# Nanobody mutations against a TfoX N-terminal domain-containing protein

The target was a bacterial TfoX N-terminal domain-containing protein.

Target sequence: MAKVKLSYDQIAEKMVQKYEDVDHGKMMSSPALIHNNKVFAFYYGDSMVFKLGKDYDIKQHGEIKYEPLNPFKNKAPMLAWYVIGYDAVAQWDSLAEAAYKIMKEVFTADLKV

Starting nanobody, numbered sequentially along the chain: QVQLQESGGGLVQPGGSLRLSCAASGSIDGILDMGWYRQAPGKQREQVATIFSDGSTEYADSVKGRFTISRDNAKNTVYLQMNSLKPEDTAVYYCNAFVVIGGDELVNSWGQGTQVTVSS

Predicted starting complex, target first:
């Protein structure tokens, strides 16, 4: 729906403007947010999807309905990825920030020997 | 770590057909979507066709009824059957995919492009 996509677009533009190392990305039909060629959030149907990690305490954002990303019918869900519907759109901004910071921290940790 | 390799481009007469292939290679745990963009000289890159993991498809209006996208999940390969080609289909065609690596990383990847030229 147009209002759902508009909400994604506003959040995505804010993220790209705020952080020099965040870019708009493209899945063929799904716009995404990228750090160092890796997606940390994207638009998916009537939802936004965030890479937060399988043990992420999502309750810090309030009581949010979520599902793991499950795009392959014969494979297990991707538990690190949280599908958050429009009913929680008020939390999409803070969830996008969290996903970005987690991805940035993982990248920094991988560089430490 | 993920490579997309296009093939099947070339020179064809108006009304002819070509079939493009794009094979994804590397340590890939899955592919969410794959598809094709094209860029003609002096123009912006535009979406042509996308196929999703559930088998659903999207097409640009300019190619509906003439182009068909399909995929072979066992080979991590997408195909674009291009029929009734017109001079305005002349462009470099790029494969694009969102792939899962390392079990939980989602990476956007682009191919190098393959030239399609429709000319008498």
């Amino acid at each position: 729906m147009a209002k759902v996509k508009l909400s994604y677009d506003q959040i995505a533009e804010k993220m790209v403007q705020k952080y020099e190392d965040v870019d708009h990305g493209k899945m063929m039909s799904s716009p995404a947010l990228i750090h160092n060629n890796k997606v940390f959030a994207f638009y998916y149907g009537d939802s936004m999807v965030f890479k937060l990690g399988k043990d992420y305490d999502i309750k810090q954002h309030g009581e949010i309905k979520y599902e793991p990303l499950n795009p392959f019918k014969n494979k297990a869900p991707m538990l690190a990825w949280y599908v958050i519907g429009y009913d929680a759109v008020a939390q999409w901004d803070s969830l996008a920030e969290a996903a970005y910071k987690i991805m940035k921290e993982v990248f920094t940790a991988d560089l430490k020997v | 770590q993920v490579q997309l390799q296009e093939s099947g481009g070339g020179l064809v007469q108006p009304g002819g057909s070509l079939r493009l292939s794009c094979a994804a290679s590397g340590s890939i745990d899955g592919i969410l979507d794959m598809g094709w963009y094209r860029q003609a000289p002096g123009k912006q890159r535009e979406q042509v066709a996308t196929i999703f993991s559930d088998g659903s498809t999207e097409y640009a209006d300019s190619v509906k009824g003439r182009f068909t996208i399909s995929r072979d999940n066992a080979k991590n390969t997408v195909y674009l059957q291009m029929n009734s080609l017109k001079p305005e289909d002349t462009a470099v065609y790029y494969c694009n995919a969102f792939v899962v690596i390392g079990g939980d990383e989602l990476v956007n990847s682009w191919g190098q492009g393959t030239q399609v030229t429709v000319s008498s």

None of these binders was made or tested, and all structures and binding effects are predictions.

## 1. F98I

The binder's F98, in CDR3, rested against target K26, M27 and V39. The F98I mutant was predicted to bind less avidly than the reference, meaning the best design so far, here the starting nanobody. It could not be placed reliably on the target. Isoleucine branches close to the backbone and may have fitted this site poorly.

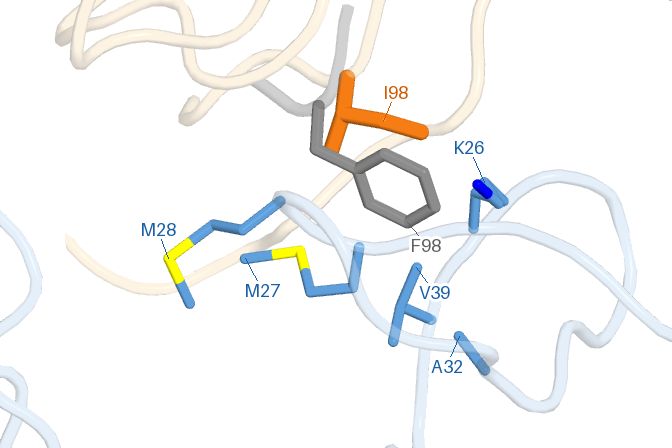
The F98I site with target K26, M27 and V39, showing the old side chain in gray, the new in orange and the target in blue. Throughout, dashed lines are the polar contacts of just the one model drawn; the text goes by what most predictions agree on, which may be fewer bonds.

## 2. N108Y

N108, in CDR3, hydrogen-bonded to the backbone of target K26. With N108Y, the binder was expected to bind more strongly, and this variant became the reference. Tyrosine lay against target G25, while binder L32 and F98 shifted from target M27 to F42. A broad ring probably suited the exposed surface at a glycine.

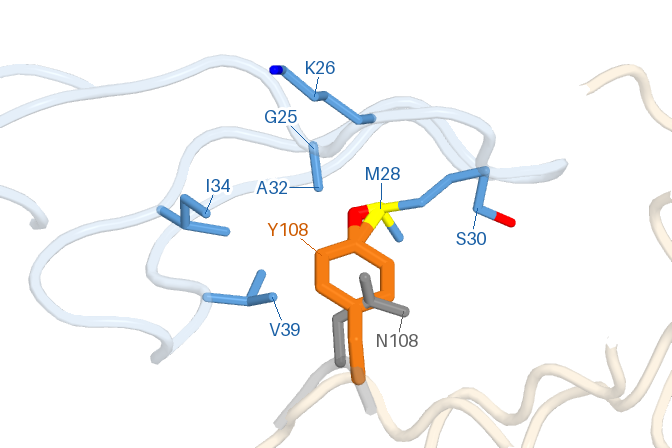
N108Y with target G25, K26 and I34.

## 3. I31V

I31, in CDR1, only grazed target F72. For I31V, the predicted binding verdict was unfavorable. Valine grazed F72 too, but the binder lost contacts elsewhere, including the salt bridge from its D104 to target K51. The local contacts did not explain this.

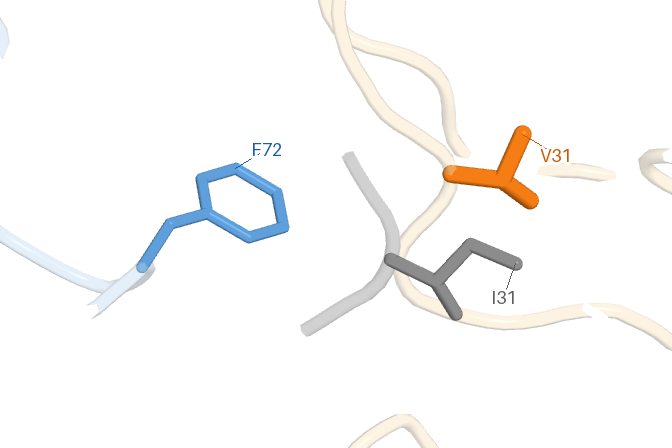
I31V with target F72.

## 4. Y108W

The binder's Y108 covered target G25. Taken alone, the Y108W variant was predicted to bind about as tightly as the reference, which stayed in place. Tryptophan met target M28, S30 and V39 instead, and binder F52 lost target S29. The position seemed to accept either large aromatic residue.

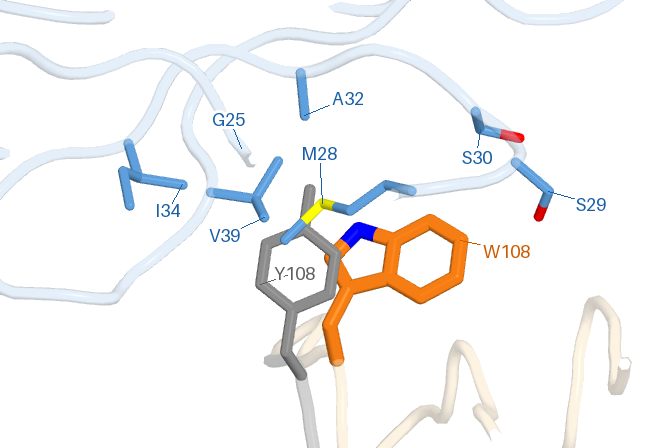
Y108W with target G25, M28, S30 and V39.

## 5. V100R

V100, in CDR3, nestled against target F72 and M78. Predicted affinity following V100R turned out far lower, with no dependable binding arrangement. A long, charged side chain was probably a poor partner for these nonpolar residues.

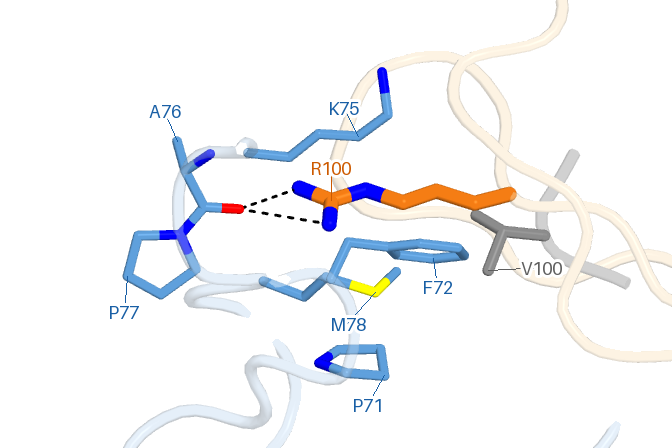
V100R with target F72, K75 and M78.

## 6. F98Y

In this reference, binder F98 touched target V39 and F42. The F98Y mutant was expected to bind far less avidly. Its placement on the target was uncertain. Tyrosine adds only a hydroxyl, which may have lacked room or a hydrogen-bond partner among these hydrophobic neighbors.

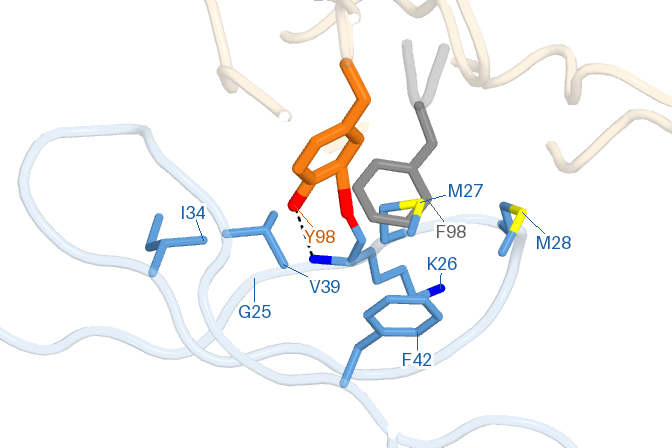
F98Y with target M27, V39 and F42.

## 7. D29Y, I31Y and D104R

In CDR1, the backbone of D29 hydrogen-bonded to target K75, and I31 brushed target F72. In CDR3, D104 made backbone hydrogen bonds to target K51 and W81, plus a salt bridge with K51. With D29Y, I31Y and D104R together, the binder was predicted to bind much less strongly. No credible complex emerged. Arginine may have repelled K51, but the three mutations could not be judged separately.

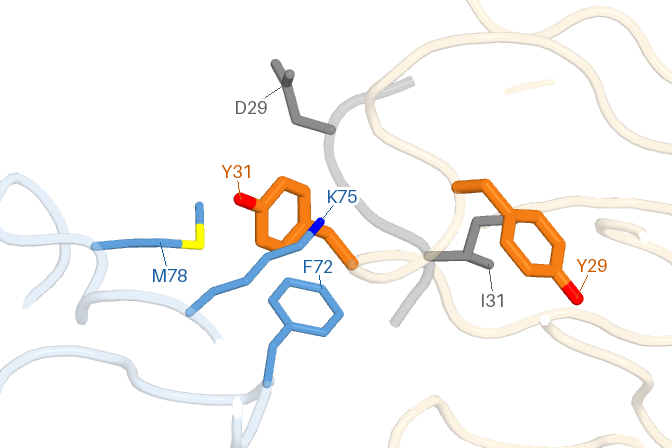
I31Y and D29Y laid onto the earlier design's pose, with target F72, K75 and M78.

## 8. G30A

G30, in CDR1, made only glancing contact with target F72 and K75. For G30A, the computed binding verdict was strongly unfavorable, and the variant found no well-defined position on the target. The loop may have depended on glycine's flexibility in this background, though the contacts offered no explanation.

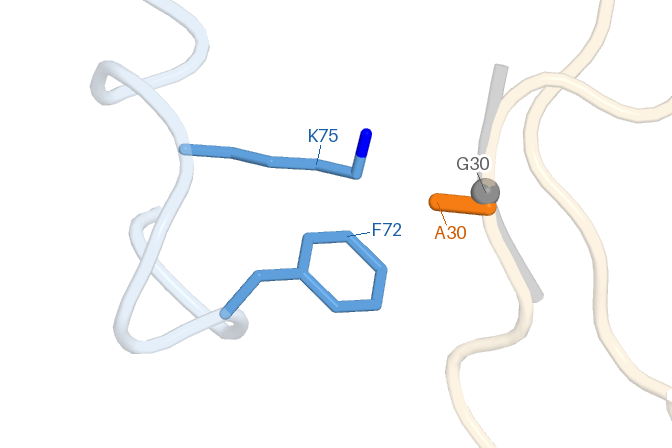
G30A with target F72 and K75.

## 9. E105D

E105, in CDR3, lay along target K38 and formed a salt bridge with it. The E105D variant was modelled as binding more tightly and became the reference. Aspartate kept that bridge and added one to target K51, while binder V107 also met K38. The shorter side chain probably held its charge within reach of both lysines.

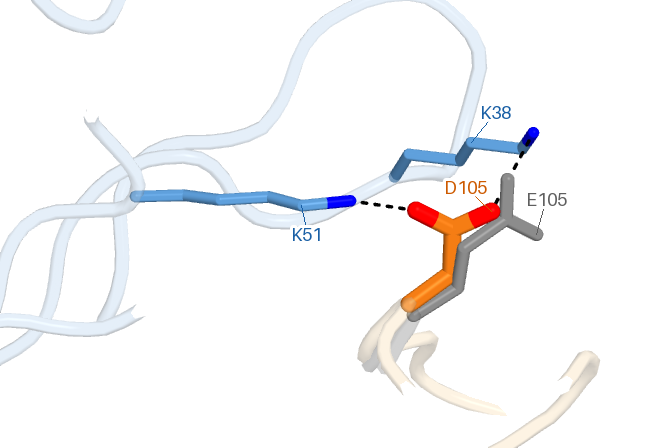
E105D with target K38 and K51.

## 10. E58D

E58, in CDR2, only skimmed target M28 and S29. Predicted affinity following E58D turned out essentially unchanged, and the reference was kept. Aspartate made no consistent target contact, suggesting that the glutamate had contributed little.

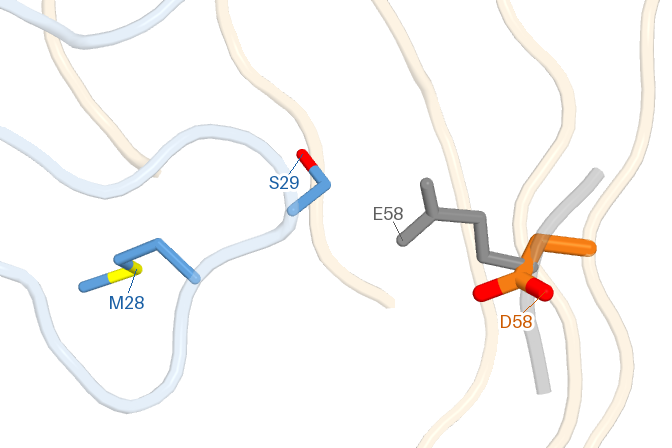
E58D with target M28 and S29.

## 11. D33E, F52L and G103M

D33, in CDR1, lightly touched target S30; F52, in CDR2, leaned on target S29; and G103, in CDR3, grazed target M78. The mutant combining D33E, F52L and G103M was predicted to bind far more avidly, and all three mutations entered the reference.

E33 lay against target M27 and S29 and hydrogen-bonded to the backbone of M28, S29 and S30, as well as the S30 side chain. L52 and M103 had much the same contacts as their predecessors. Glutamate's extra reach into this target loop was a plausible cause, although this variant could not isolate it.

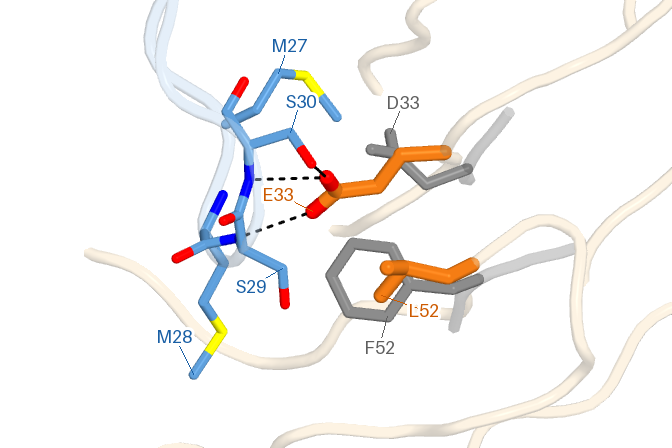
D33E and F52L with target M27, M28, S29 and S30.

## 12. A97I

A97, in CDR3, was only marginally in contact with target M27. With A97I, the binder was expected to bind much less strongly. Isoleucine made no lasting target contact, and its neighbors suffered: binder N96 lost its hydrogen bond to the target K26 backbone, and binder F98 lost target M27. The added bulk may have displaced the base of CDR3.

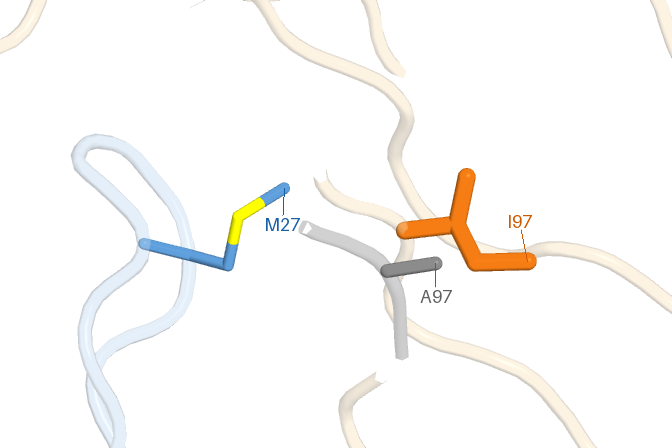
A97I with target M27.

## 13. L32F

L32, in CDR1, sat against target F42, Y44 and P71. For L32F, the predicted binding verdict was neutral, so leucine stayed. Phenylalanine kept these partners and also reached target L69. This hydrophobic patch apparently had room for a ring, but leucine already served it about as well.

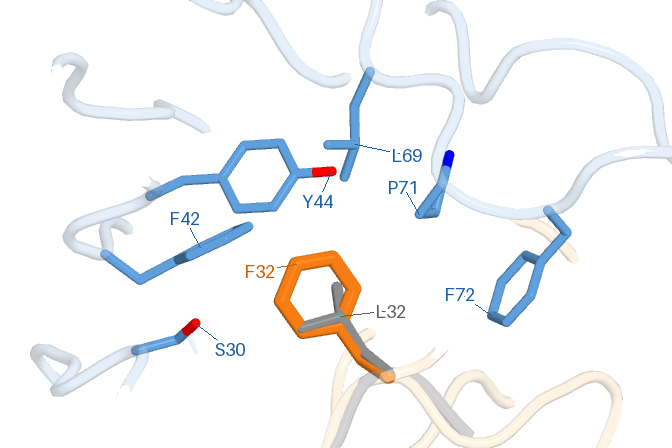
L32F with target F42, Y44, L69 and P71.

## 14. G30Y

The binder's G30 still lay at the fringe of target F72 and K75. Taken alone, the G30Y variant was predicted to bind far less tightly than the reference. Tyrosine pressed against both residues, but binder D29 lost its backbone hydrogen bond to K75. Making room for the ring may have distorted CDR1.

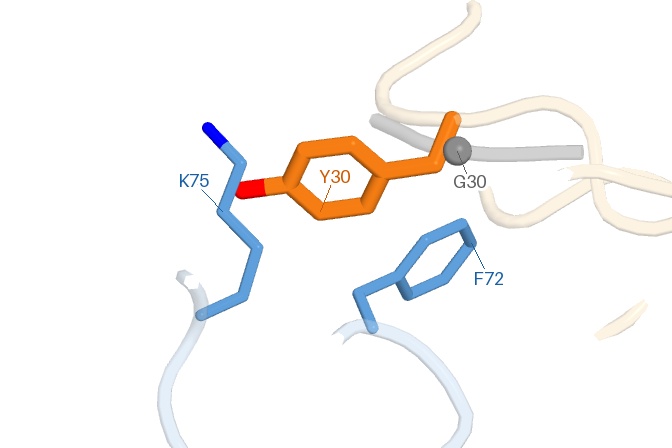
G30Y with target F72 and K75.

## 15. F98H

The binder's F98 now contacted target M27, S30, A32 and V39. Computed affinity following F98H turned out much lower, and no trustworthy complex was obtained. Like tyrosine, histidine brought polar atoms into a mostly nonpolar site, where shedding their water was probably costly.

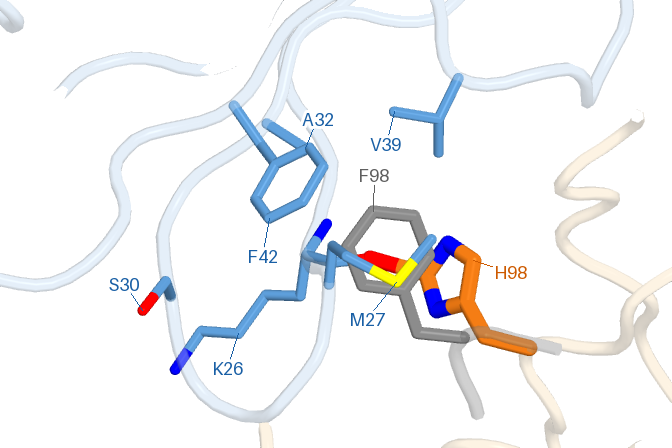
F98H with target M27, S30, A32 and V39.

## 16. F98L

The binder's F98 again started among target M27, S30, A32 and V39. The F98L mutant was expected to bind more avidly and became the reference. Leucine retained only M27 and S30, so extra contact did not explain the gain. It may have fitted with less strain, being nonpolar, smaller than phenylalanine and branched farther out than isoleucine, which had been tried in a different background.

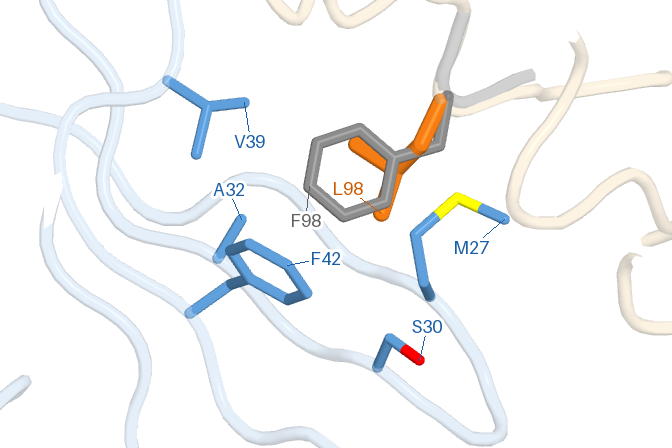
F98L with target M27, S30, A32 and V39.

## 17. E33N

The binder's E33 touched target M27 and hydrogen-bonded along target M28 to S30. With E33N, the binder was predicted to bind far less strongly. Asparagine held on to M28 alone, while binder Q47 and T50 lost that residue and binder L32 lost target F42. A shorter, neutral side chain probably could not sustain the network, which supported an important role for E33.

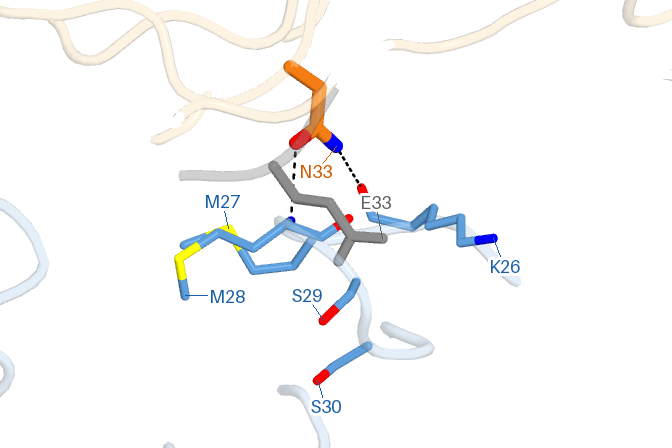
E33N with target M27, M28, S29 and S30.

## 18. E58D

By now, binder E58 rested on target M28 and hydrogen-bonded to target S29. For E58D in this background, the predicted binding verdict was neutral, and glutamate was retained. Aspartate kept the M28 contact but lost the hydrogen bond, which therefore seemed to be worth little.

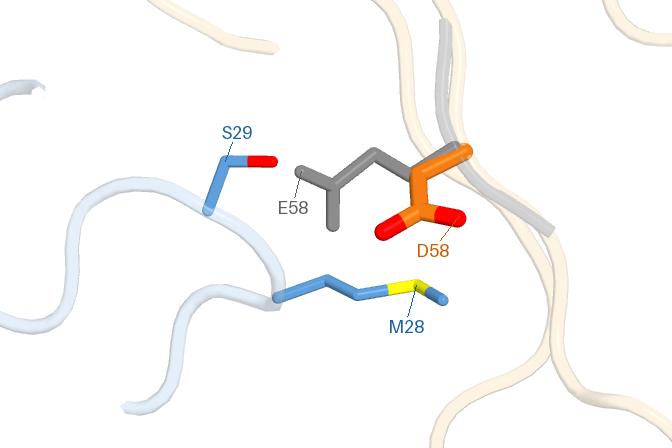
E58D with target M28 and S29.

## 19. G30A

The binder's G30 remained in slight contact with target F72 and K75. This time, the G30A variant was modelled as binding about as tightly as the reference, and glycine stayed. Alanine settled against both residues; binder Y37 gained target M27, and binder E33 lost its hydrogen bond to the target M28 backbone. The intervening mutations may have made a methyl group tolerable, a reminder that an outcome can depend on its background.

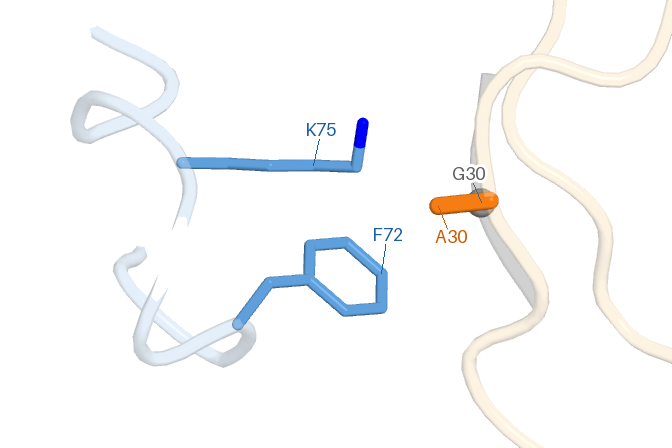
G30A with target F72 and K75.

## The final design

The best design was variant 16, carrying D33E, F52L, F98L, G103M, E105D and N108Y. It was predicted to bind far more strongly than the starting nanobody, with a confidently modelled interface.

Final sequence: QVQLQESGGGLVQPGGSLRLSCAASGSIDGILEMGWYRQAPGKQREQVATILSDGSTEYADSVKGRFTISRDNAKNTVYLQMNSLKPEDTAVYYCNALVVIGMDDLVYSWGQGTQVTVSS

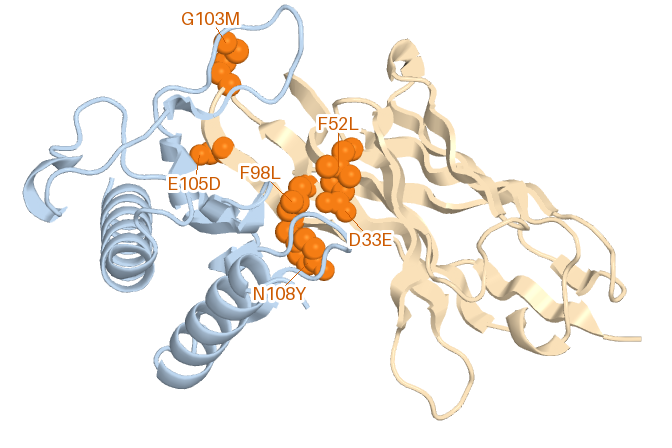
The final complex, with the target in pale blue, the binder in pale orange and side chains differing from the start as orange spheres.

## What this target wants from a binder

Along the target's K26 to S30 loop, the predictions favored glutamate at binder position 33 to hydrogen-bond with the backbone, and leucine at 98 against M27. Nearby, they favored a large aromatic at 108, either tyrosine or tryptophan. At target K38 and K51, they preferred aspartate at binder 105, which paired with both lysines.

The target's hydrophobic surfaces were matched by nonpolar binder residues: leucine or phenylalanine at 32 for F42, Y44 and P71, and valine at 100 for F72 and M78. Binder L106, never varied, contacted target V39, F42 and W81 and paired with the V39 backbone.

The predictions disfavored polar rings or isoleucine at binder 98, arginine at 100, asparagine at 33, valine at 31, and bulk at 30 or 97. Glycine was the safest choice at 30, while either acidic residue served at 58. Throughout, added contact was an unreliable guide, and the fit of a side chain appeared to matter more.